# A helical minibinder against a clostridial DUF1273 protein

The target is a DUF1273 family protein from a Clostridia bacterium, or possibly one domain of it. The site combines a strand, a helix and neighbouring loops. All structures and binding effects described here were computed, and none was measured.

Target sequence: MIVTFCGHRNFVRTSELEEKLDRILLKLIKEHNVTFYLGGYGDFDMYVLEYLKNLKEKLKFVTAFITPYITESYQKNRLEEITGDYDLIIYPPIEKAPLKFAIAYRNKWMIEESDIVIAYVKHSGGGAAKSLKHAVRRNKQIYNLALDKIEL

Starting binder, 79 residues: MSVVEALKKVMEADKKGDDKALQEEIAKLREKFESLSPEEKEEFKEYYKKYQPEPYSLVGRMLYFGKFGPGSDLSALKQ

Predicted complex (target, then binder):
């Protein structure tokens, strides 16, 4: 099972949000062999990564950073810094896309590969909102933590 | 071209720091790998483990732990 996260760059931690996330993630990890896809941007992705790192002490799952770039400069300046934070680093099949759109194509690929999308999206602007819109178009199972109601 | 030859071209481009060649050779490796049977994919993963083209380079590590390498066995990562 592949689970993708997408969330706004700015995100506010609340006990309610953390409780929602905890229930969803523990259920998925207990019922499936889960691989989590992360894009590594913003407070939501960082929060999720730290949460998952704490769980790895007692629960079994995989974390993957989905990189938009593999250039020598990006390898040295970004990928080498994060290699210890994830089980995998994956470069998606976006080689034919224009480089200026690499992040958008990476985000689209993450959604297309996933079984479940866990979102934190309050407003219609930005990359996270675009990813959520794509997930809806692809009929993915979605949990948007920014909404009051979560259906399992 | 064999999947082993495709892998060697990826690692050669990475060593040279040739970003354009690296992306081109990875695309060829993906196409070749996807054409393999499940048995052939497992044989390639065993060759990768034995061959180990610079396993400590970042691209080598991505291939080792990613889709094309043997690193999808998570028991080795949790020891």
């Amino acid at each position: 099972m592949i689970v993708t996260f997408c969330g706004h760059r700015n995100f506010v931690r609340t006990s309610e949000l953390e409780e929602k996330l905890d229930r969803i993630l523990l259920k998925l990890i207990k019922e499936h062999n889960v691989t989590f896809y992360l894009g590594g941007y913003g407070d939501f992705d960082m929060y999720v990564l730290e949460y998952l790192k704490n769980l790895k002490e007692k629960l079994k799952f995989v974390t993957a950073f989905i990189t938009p770039y593999i250039t020598e400069s990006y390898q040295k300046n970004r990928l080498e810094e994060i290699t210890g934070d994830y089980d995998l680093i994956i470069y998606p099949p976006i080689e034919k896309a224009p480089l200026k759109f690499a992040i958008a194509y990476r985000n689209k690929w993450m959604i297309e590969e996933s079984d479940i999308v866990i979102a934190y999206v309050k407003h219609s602007g930005g990359g996270a909102a675009k990813s959520l819109k794509h997930a809806v178009r692809r009929n993915k199972q979605i949990y948007n933590l920014a909404l009051d109601k979560i259906e399992l | 071209m064999s999947v082993v030859e495709a892998l060697k071209k990826v690692m050669e481009a990475d060593k040279k720091g040739d970003d354009k060649a690296l992306q081109e050779e990875i695309a060829k490796l993906r196409e070749k790998f996807e054409s393999l049977s499940p048995e052939e994919k497992e044989e390639f993963k065993e060759y990768y483990k034995k061959y180990q083209p610079e396993p400590y380079s970042l691209v080598g590590r991505m291939l080792y732990f990613g889709k094309f390498g043997p690193g999808s066995d998570l028991s080795a990562l949790k020891q």

At the start, the binder's helix 2 lay across the target's I70, T71 and the loop from Y91 to E95, while helix 4 reached the target's I70, Q75, L79, L88 and I89. Every edit below is in the binder. Each mutant was built on, and compared with, the best design so far, called the reference.

## Helix 4 and its surroundings

Q52N + P53K + G66S changed two loop residues and a helix 4 glycine, none in steady contact with the target. Next to the reference, this mutant was predicted to bind worse. It could not be placed reliably on the target, leaving no contacts to explain why.

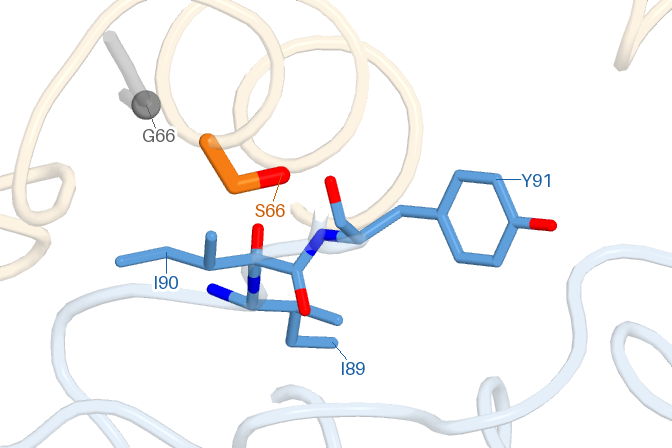
G66S near target I89, I90 and Y91, with the mutant laid onto the earlier pose; close-ups show old side chains gray, new ones orange and target residues blue. Each close-up shows one of several predicted models, with close polar atoms joined by dashes; the text counts only contacts that most of the models share.

Y47F + F65Y + G66S combined the same serine with edits to Y47, a helix 3 residue without steady target contact, and F65, which rested on target L88. Put simply, the binder was expected to stick far less tightly. Its placement was again uncertain, and no single edit could be blamed.

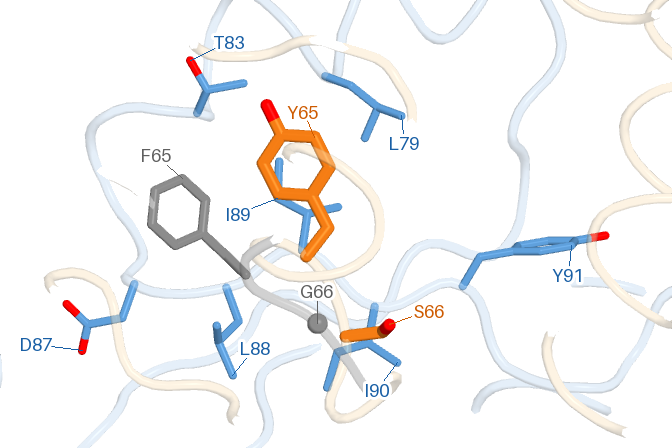
F65Y and G66S near target L88 to Y91, with the mutant laid onto the earlier pose.

In D19Y + Q23V + M62V, all three original residues touched the target. D19 met T71 and hydrogen-bonded to the E72 backbone, Q23 met I70 and E95 and bonded to Y91, and M62 lay against I70 and I89. Predicted binding favored the reference by a wide margin. No dependable complex emerged, perhaps because polar anchors and hydrophobic reach were removed together.

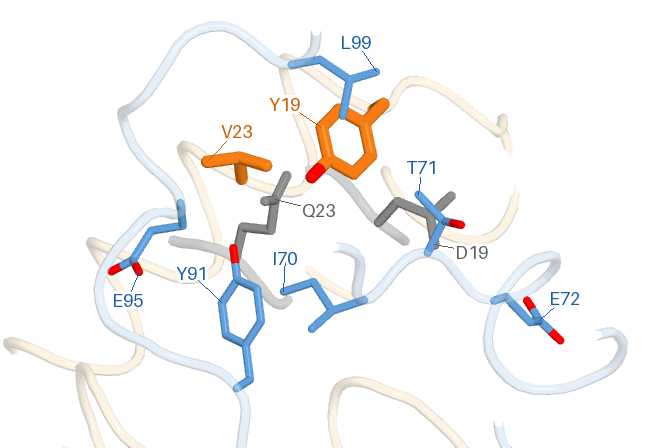
Q23V and D19Y with target I70, T71, E72, Y91 and E95.

F65Y + G66S + K67L altered consecutive helix 4 residues, of which only F65 had a steady partner, target L88. The edits greatly strengthened predicted binding, and this mutant became the reference. Y65 covered target L88 and I90, S66 hydrogen-bonded to the target's Y91 backbone, and L67 made no lasting contact. Binder A27, V59 and M62 picked up target K96, I70 and I90 respectively. Binder D14 and Q23 lost their hydrogen bonds, and K78 no longer sat near the like-charged target K56.

Helix 4 probably seated better along the strand. Yet F65Y + G66S had fared badly alongside Y47F, so that pair's effect depended on its company.

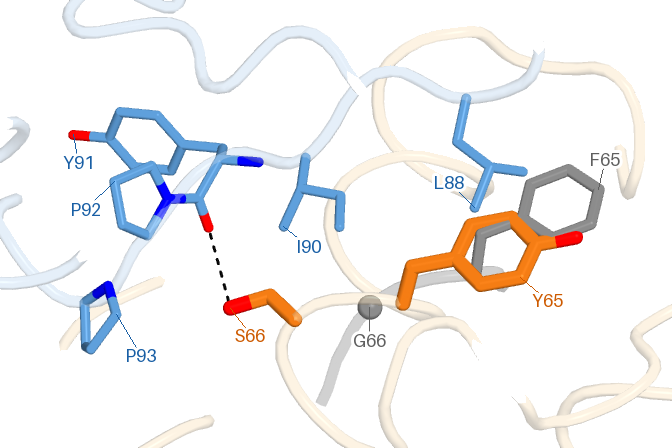
F65Y and G66S with target L88, I90 and Y91, with the old binder laid onto the new pose.

M62K + Y65F + S66G reversed two of those edits and replaced a methionine now nestled among target I70, L79, I89 and I90. In the modelled complex, this mutant bound far less favorably. K62 kept only L79 and I89, G66 lost the backbone bond, and F65 retained the tyrosine's partners. A charge in a hydrophobic patch and the missing serine hydroxyl were both plausible costs.

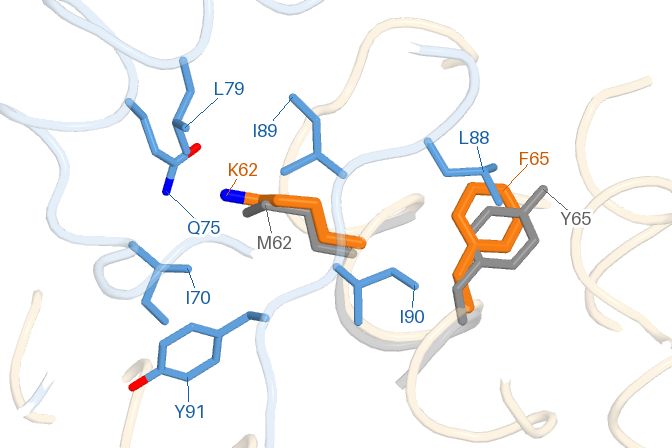
M62K and Y65F with target I70, L79, L88, I89 and I90.

## Helix 2 and the target's loops

D19K + I26M + Y65W changed the aspartate at target T71 and E72, the isoleucine against target Y91 and E95, and the tyrosine over target L88 and I90. Compared with the reference, predicted binding was much worse. The model settled on no trustworthy arrangement, so charge reversal and added bulk remained only suspects.

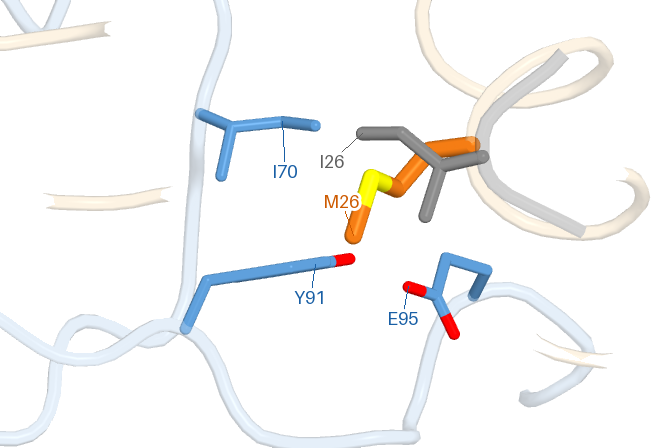
I26M with target I70, Y91 and E95.

D19N + R30W + S66M replaced three residues that hydrogen-bonded to the target's backbone: D19 to E72, R30 to Y91 and P92, and S66 to Y91. R30 also lay against target P93 and formed a salt bridge with E95. The binder was expected to hold on far less tightly. Its position was unresolved, but tryptophan cannot supply arginine's charge, nor methionine serine's hydroxyl.

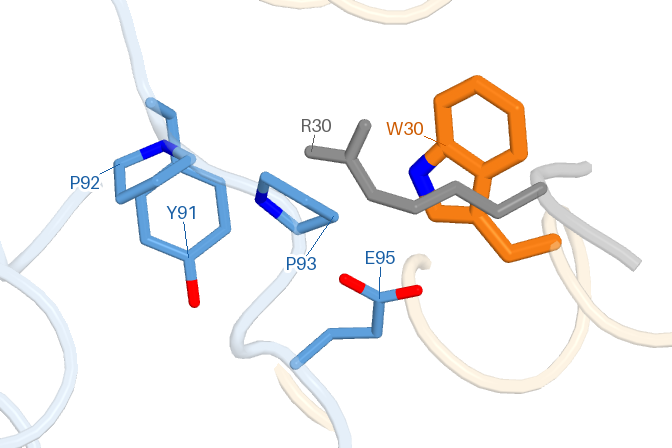
R30W with target Y91, P92, P93 and E95.

## The margins of the interface

D14S + P55N changed a helix 1 aspartate that only grazed target Q75 and a loop proline with no steady partner. In predicted binding, the advantage went to the mutant, which became the reference. Neither new residue held a contact, although binder I26 now reached target I70. The benefit may have been indirect, through a small adjustment of the helices.

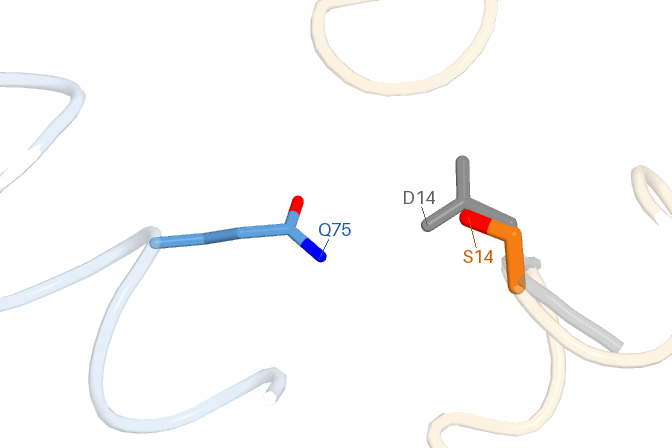
D14S with target Q75.

K15D + Y47F involved residues in helices 1 and 3 that did not engage the target. The pair weakened predicted binding. Both positions stayed out of contact, and binder L74 gained target L88, which does not explain the decline. Y47F had now appeared in two poorer mutants, though never alone.

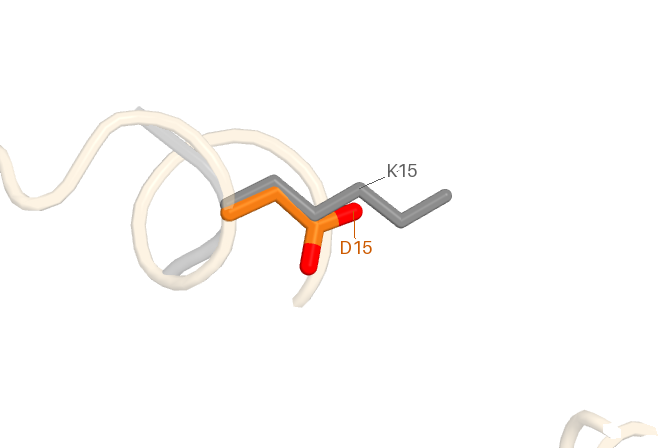
K15D, with no target residue close enough to be drawn.

Q23I + Y65F + P70K edited Q23, which lay against target E95 and was again bonded to Y91; Y65, over target L88 and I90; and the binder's loop residue P70, on target T35 and Y37. The modelled mutant bound less favorably than the reference. I23 kept only E95, F65 kept both partners, and K70 moved to target I2 and E113. Losing the glutamine's bond or the proline's rigid fit may have mattered.

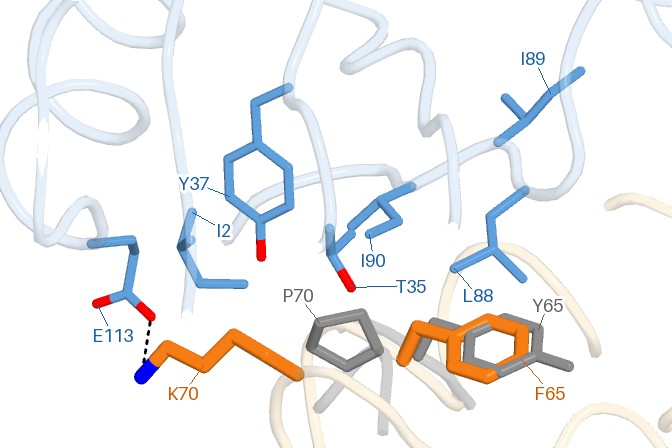
P70K and Y65F with target I2, T35, Y37, L88, I90 and E113.

## Polar contacts along helix 2

R30K + Y65V changed the arginine spanning target Y91 to E95 and the tyrosine on target L88 and I90. Against the reference, this mutant was predicted to bind far worse. K30 preserved the E95 salt bridge but lost the backbone bonds and P93, while the smaller V65 kept its partners. Binder I26 also left target I70 and Y91. Charge alone was apparently insufficient, perhaps because arginine's guanidinium can serve several acceptors at once, although the lost aromatic ring may also have counted.

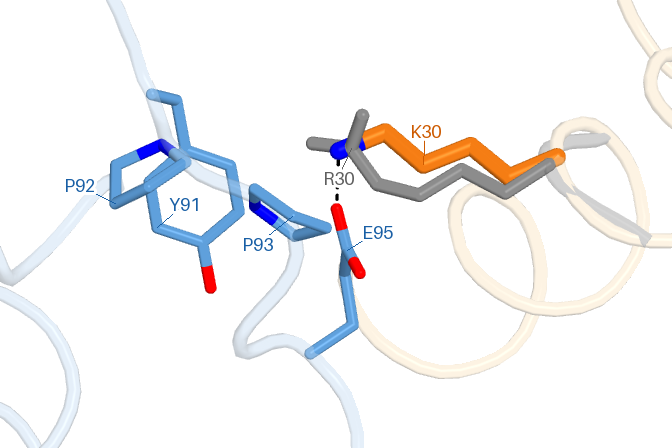
R30K with target Y91, P92, P93 and E95.

K16R + D19P paired an edit at a non-contacting helix 1 lysine with one at the aspartate beside target T71 and E72. In short, the binder was expected to stick much less tightly. R16 made no steady contact, and P19 still touched T71 but could not bond to the E72 backbone. That loss, or proline's constraint on helix 2, was the likelier cause.

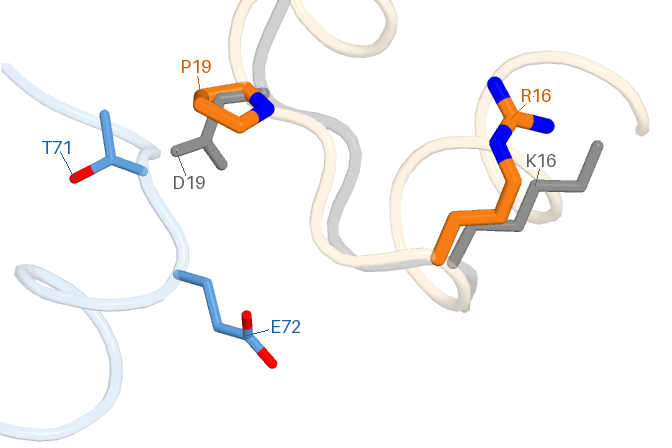
D19P and K16R with target T71 and E72.

Q23Y + L58A replaced the glutamine at target Y91 and E95 and a helix 4 leucine resting on target Q75 and L79. Predicted binding was roughly a tie, and the reference stayed. Y23 bonded to the target's I70 backbone and spread over I70, T71, E95 and L99, whereas A58 only brushed Q75. A gain at one position may have offset a loss at the other, or neither mattered much.

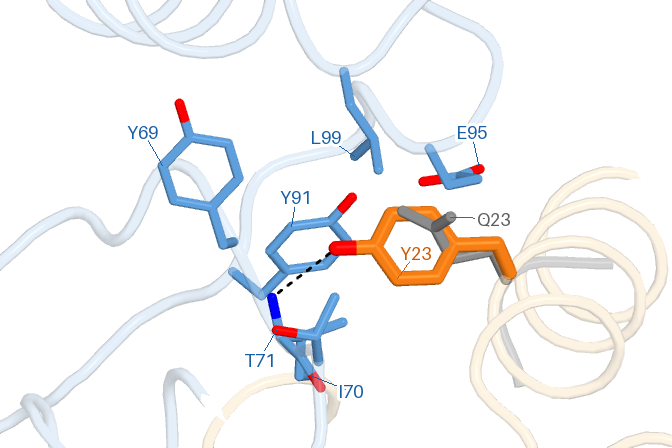
Q23Y with target I70, T71, Y91, E95 and L99.

## The hydrophobic surface around target I70

Q23I + V59W + Y65L changed the glutamine bonded to target Y91, a helix 4 valine on target I70, and the tyrosine covering target L88 and I90. Together they sharply weakened predicted binding. I23 lost its bond, W59 touched I70 and Q75, and L65 kept its partners. Binder L22 left target I70, and I26 and R30 both let go of target Y91, suggesting that the bulky tryptophan may have displaced helix 2.

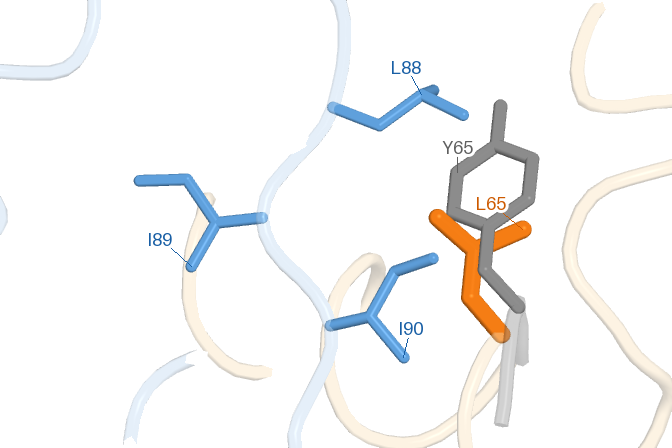
Y65L with target L88, I89 and I90.

D19L + L58Y edited the aspartate at target T71 and E72 and the leucine on target Q75 and L79. In the computed complex, the mutant bound much less favorably. L19 touched T71 and L99 without the backbone bond, Y58 lost L79, and binder P70 slipped off target Y37. Hydrophobic contact seemed a poor substitute for the aspartate's bond, though the tyrosine may also have fitted badly.

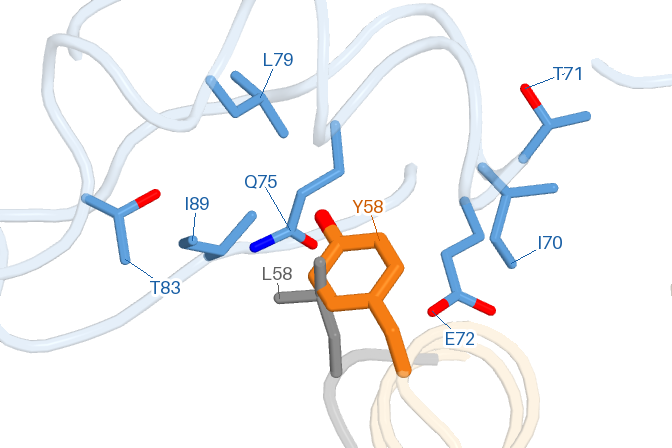
L58Y with target Q75, L79 and neighbouring residues.

D19G + I26L + V59L changed that same aspartate, the isoleucine across target I70, Y91 and E95, and the valine on target I70. Relative to the reference, predicted binding was far worse. G19 lost steady contact, L26 lost I70, and L59 retained it. Binder R30 and M62 both lost hydrogen bonds to the target's Y91 backbone, so the disturbance apparently spread beyond the edited positions.

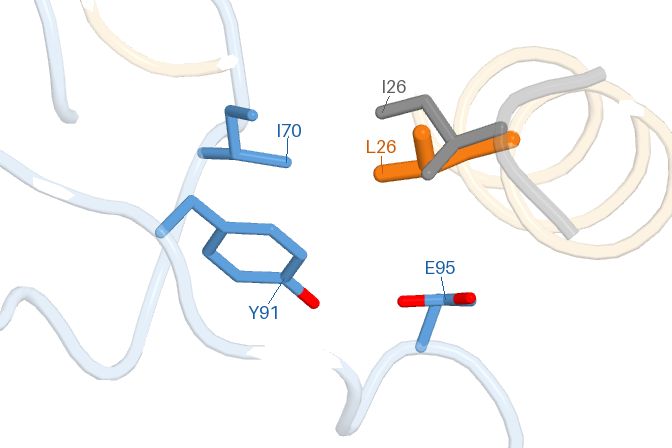
I26L with target I70, Y91 and E95.

L22N + V59M altered residues that met target I70 from helices 2 and 4. Simply put, the binder was expected to stick less tightly. M59 kept the contact, but N22 hardly reached it, and binder I26 and M62 lost it too. A polar residue or a longer neighbour probably loosened the hydrophobic cluster.

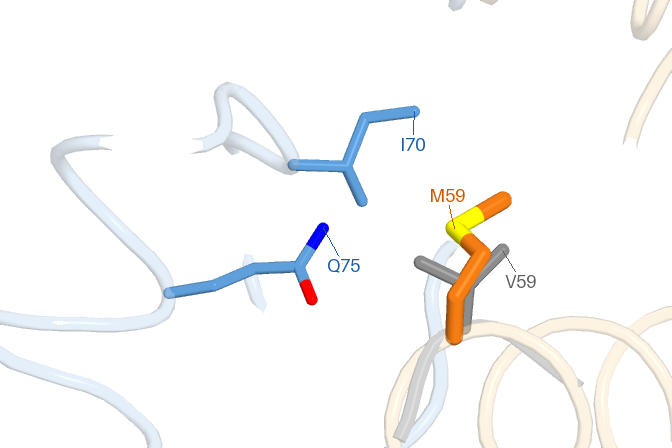
V59M with target I70 and Q75.

L22I + V59E + M62L changed three residues surrounding target I70, including the methionine that also reached target L79, I89 and I90 and made a backbone-to-backbone bond with Y91. The predicted advantage lay heavily with the reference. The binder shifted: I22 only skimmed target T71, L62 kept just I70 and I89, and E59 bonded to the target's E72 backbone while approaching its negative charge. Binder D19 traded E72 for target S73, and R30 lost target Y91. Repulsion and altered side-chain shapes may both have contributed.

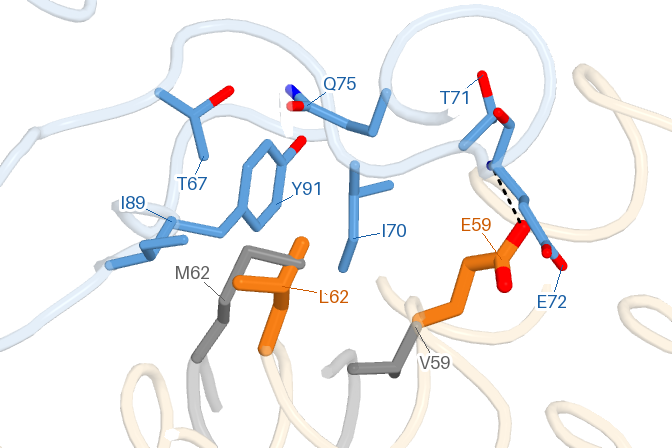
M62L and V59E with target I70, T71, E72, I89 and Y91.

## What this target wants from a binder

The best design carried D14S + P55N + F65Y + G66S + K67L. It had a confidently modelled interface and was predicted to bind far better than the start.

Final binder: MSVVEALKKVMEASKKGDDKALQEEIAKLREKFESLSPEEKEEFKEYYKKYQPENYSLVGRMLYYSLFGPGSDLSALKQ

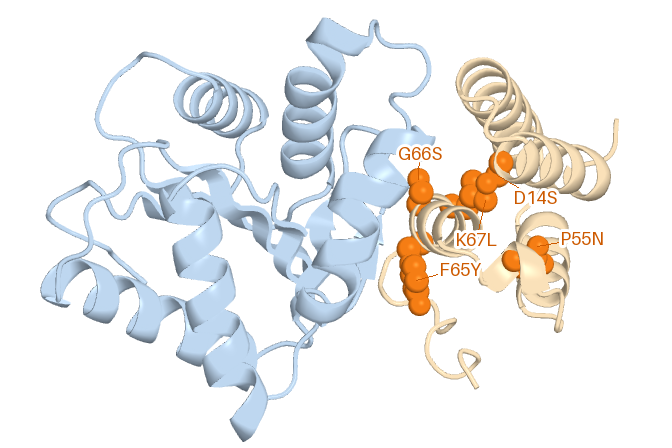
The final complex, with the target pale blue, the binder pale orange and side chains that differ from the start as orange spheres.

Because edits always came in groups, the preferences at single positions are inferences. The predictions favor a hydrophobic centre, with binder L22, I26, V59 and M62 enclosing target I70 and the flexible methionine extending to L79, I89 and I90. Beside it, they favor an aromatic residue at binder position 65, preferably tyrosine, over target L88 and I90, with binder P70 on target T35 and Y37.

Around that centre, they favor side chains that hydrogen-bond to the target's backbone: binder D19 to E72, S66 to Y91, and R30 to Y91 and P92, with the arginine also pairing with E95. Binder positions 23 and 58 looked more negotiable, since tyrosine and alanine were tolerated there together.

The predictions argue against replacing D19, exchanging R30 even for lysine, enlarging V59, or putting polar or charged side chains into the cluster around target I70.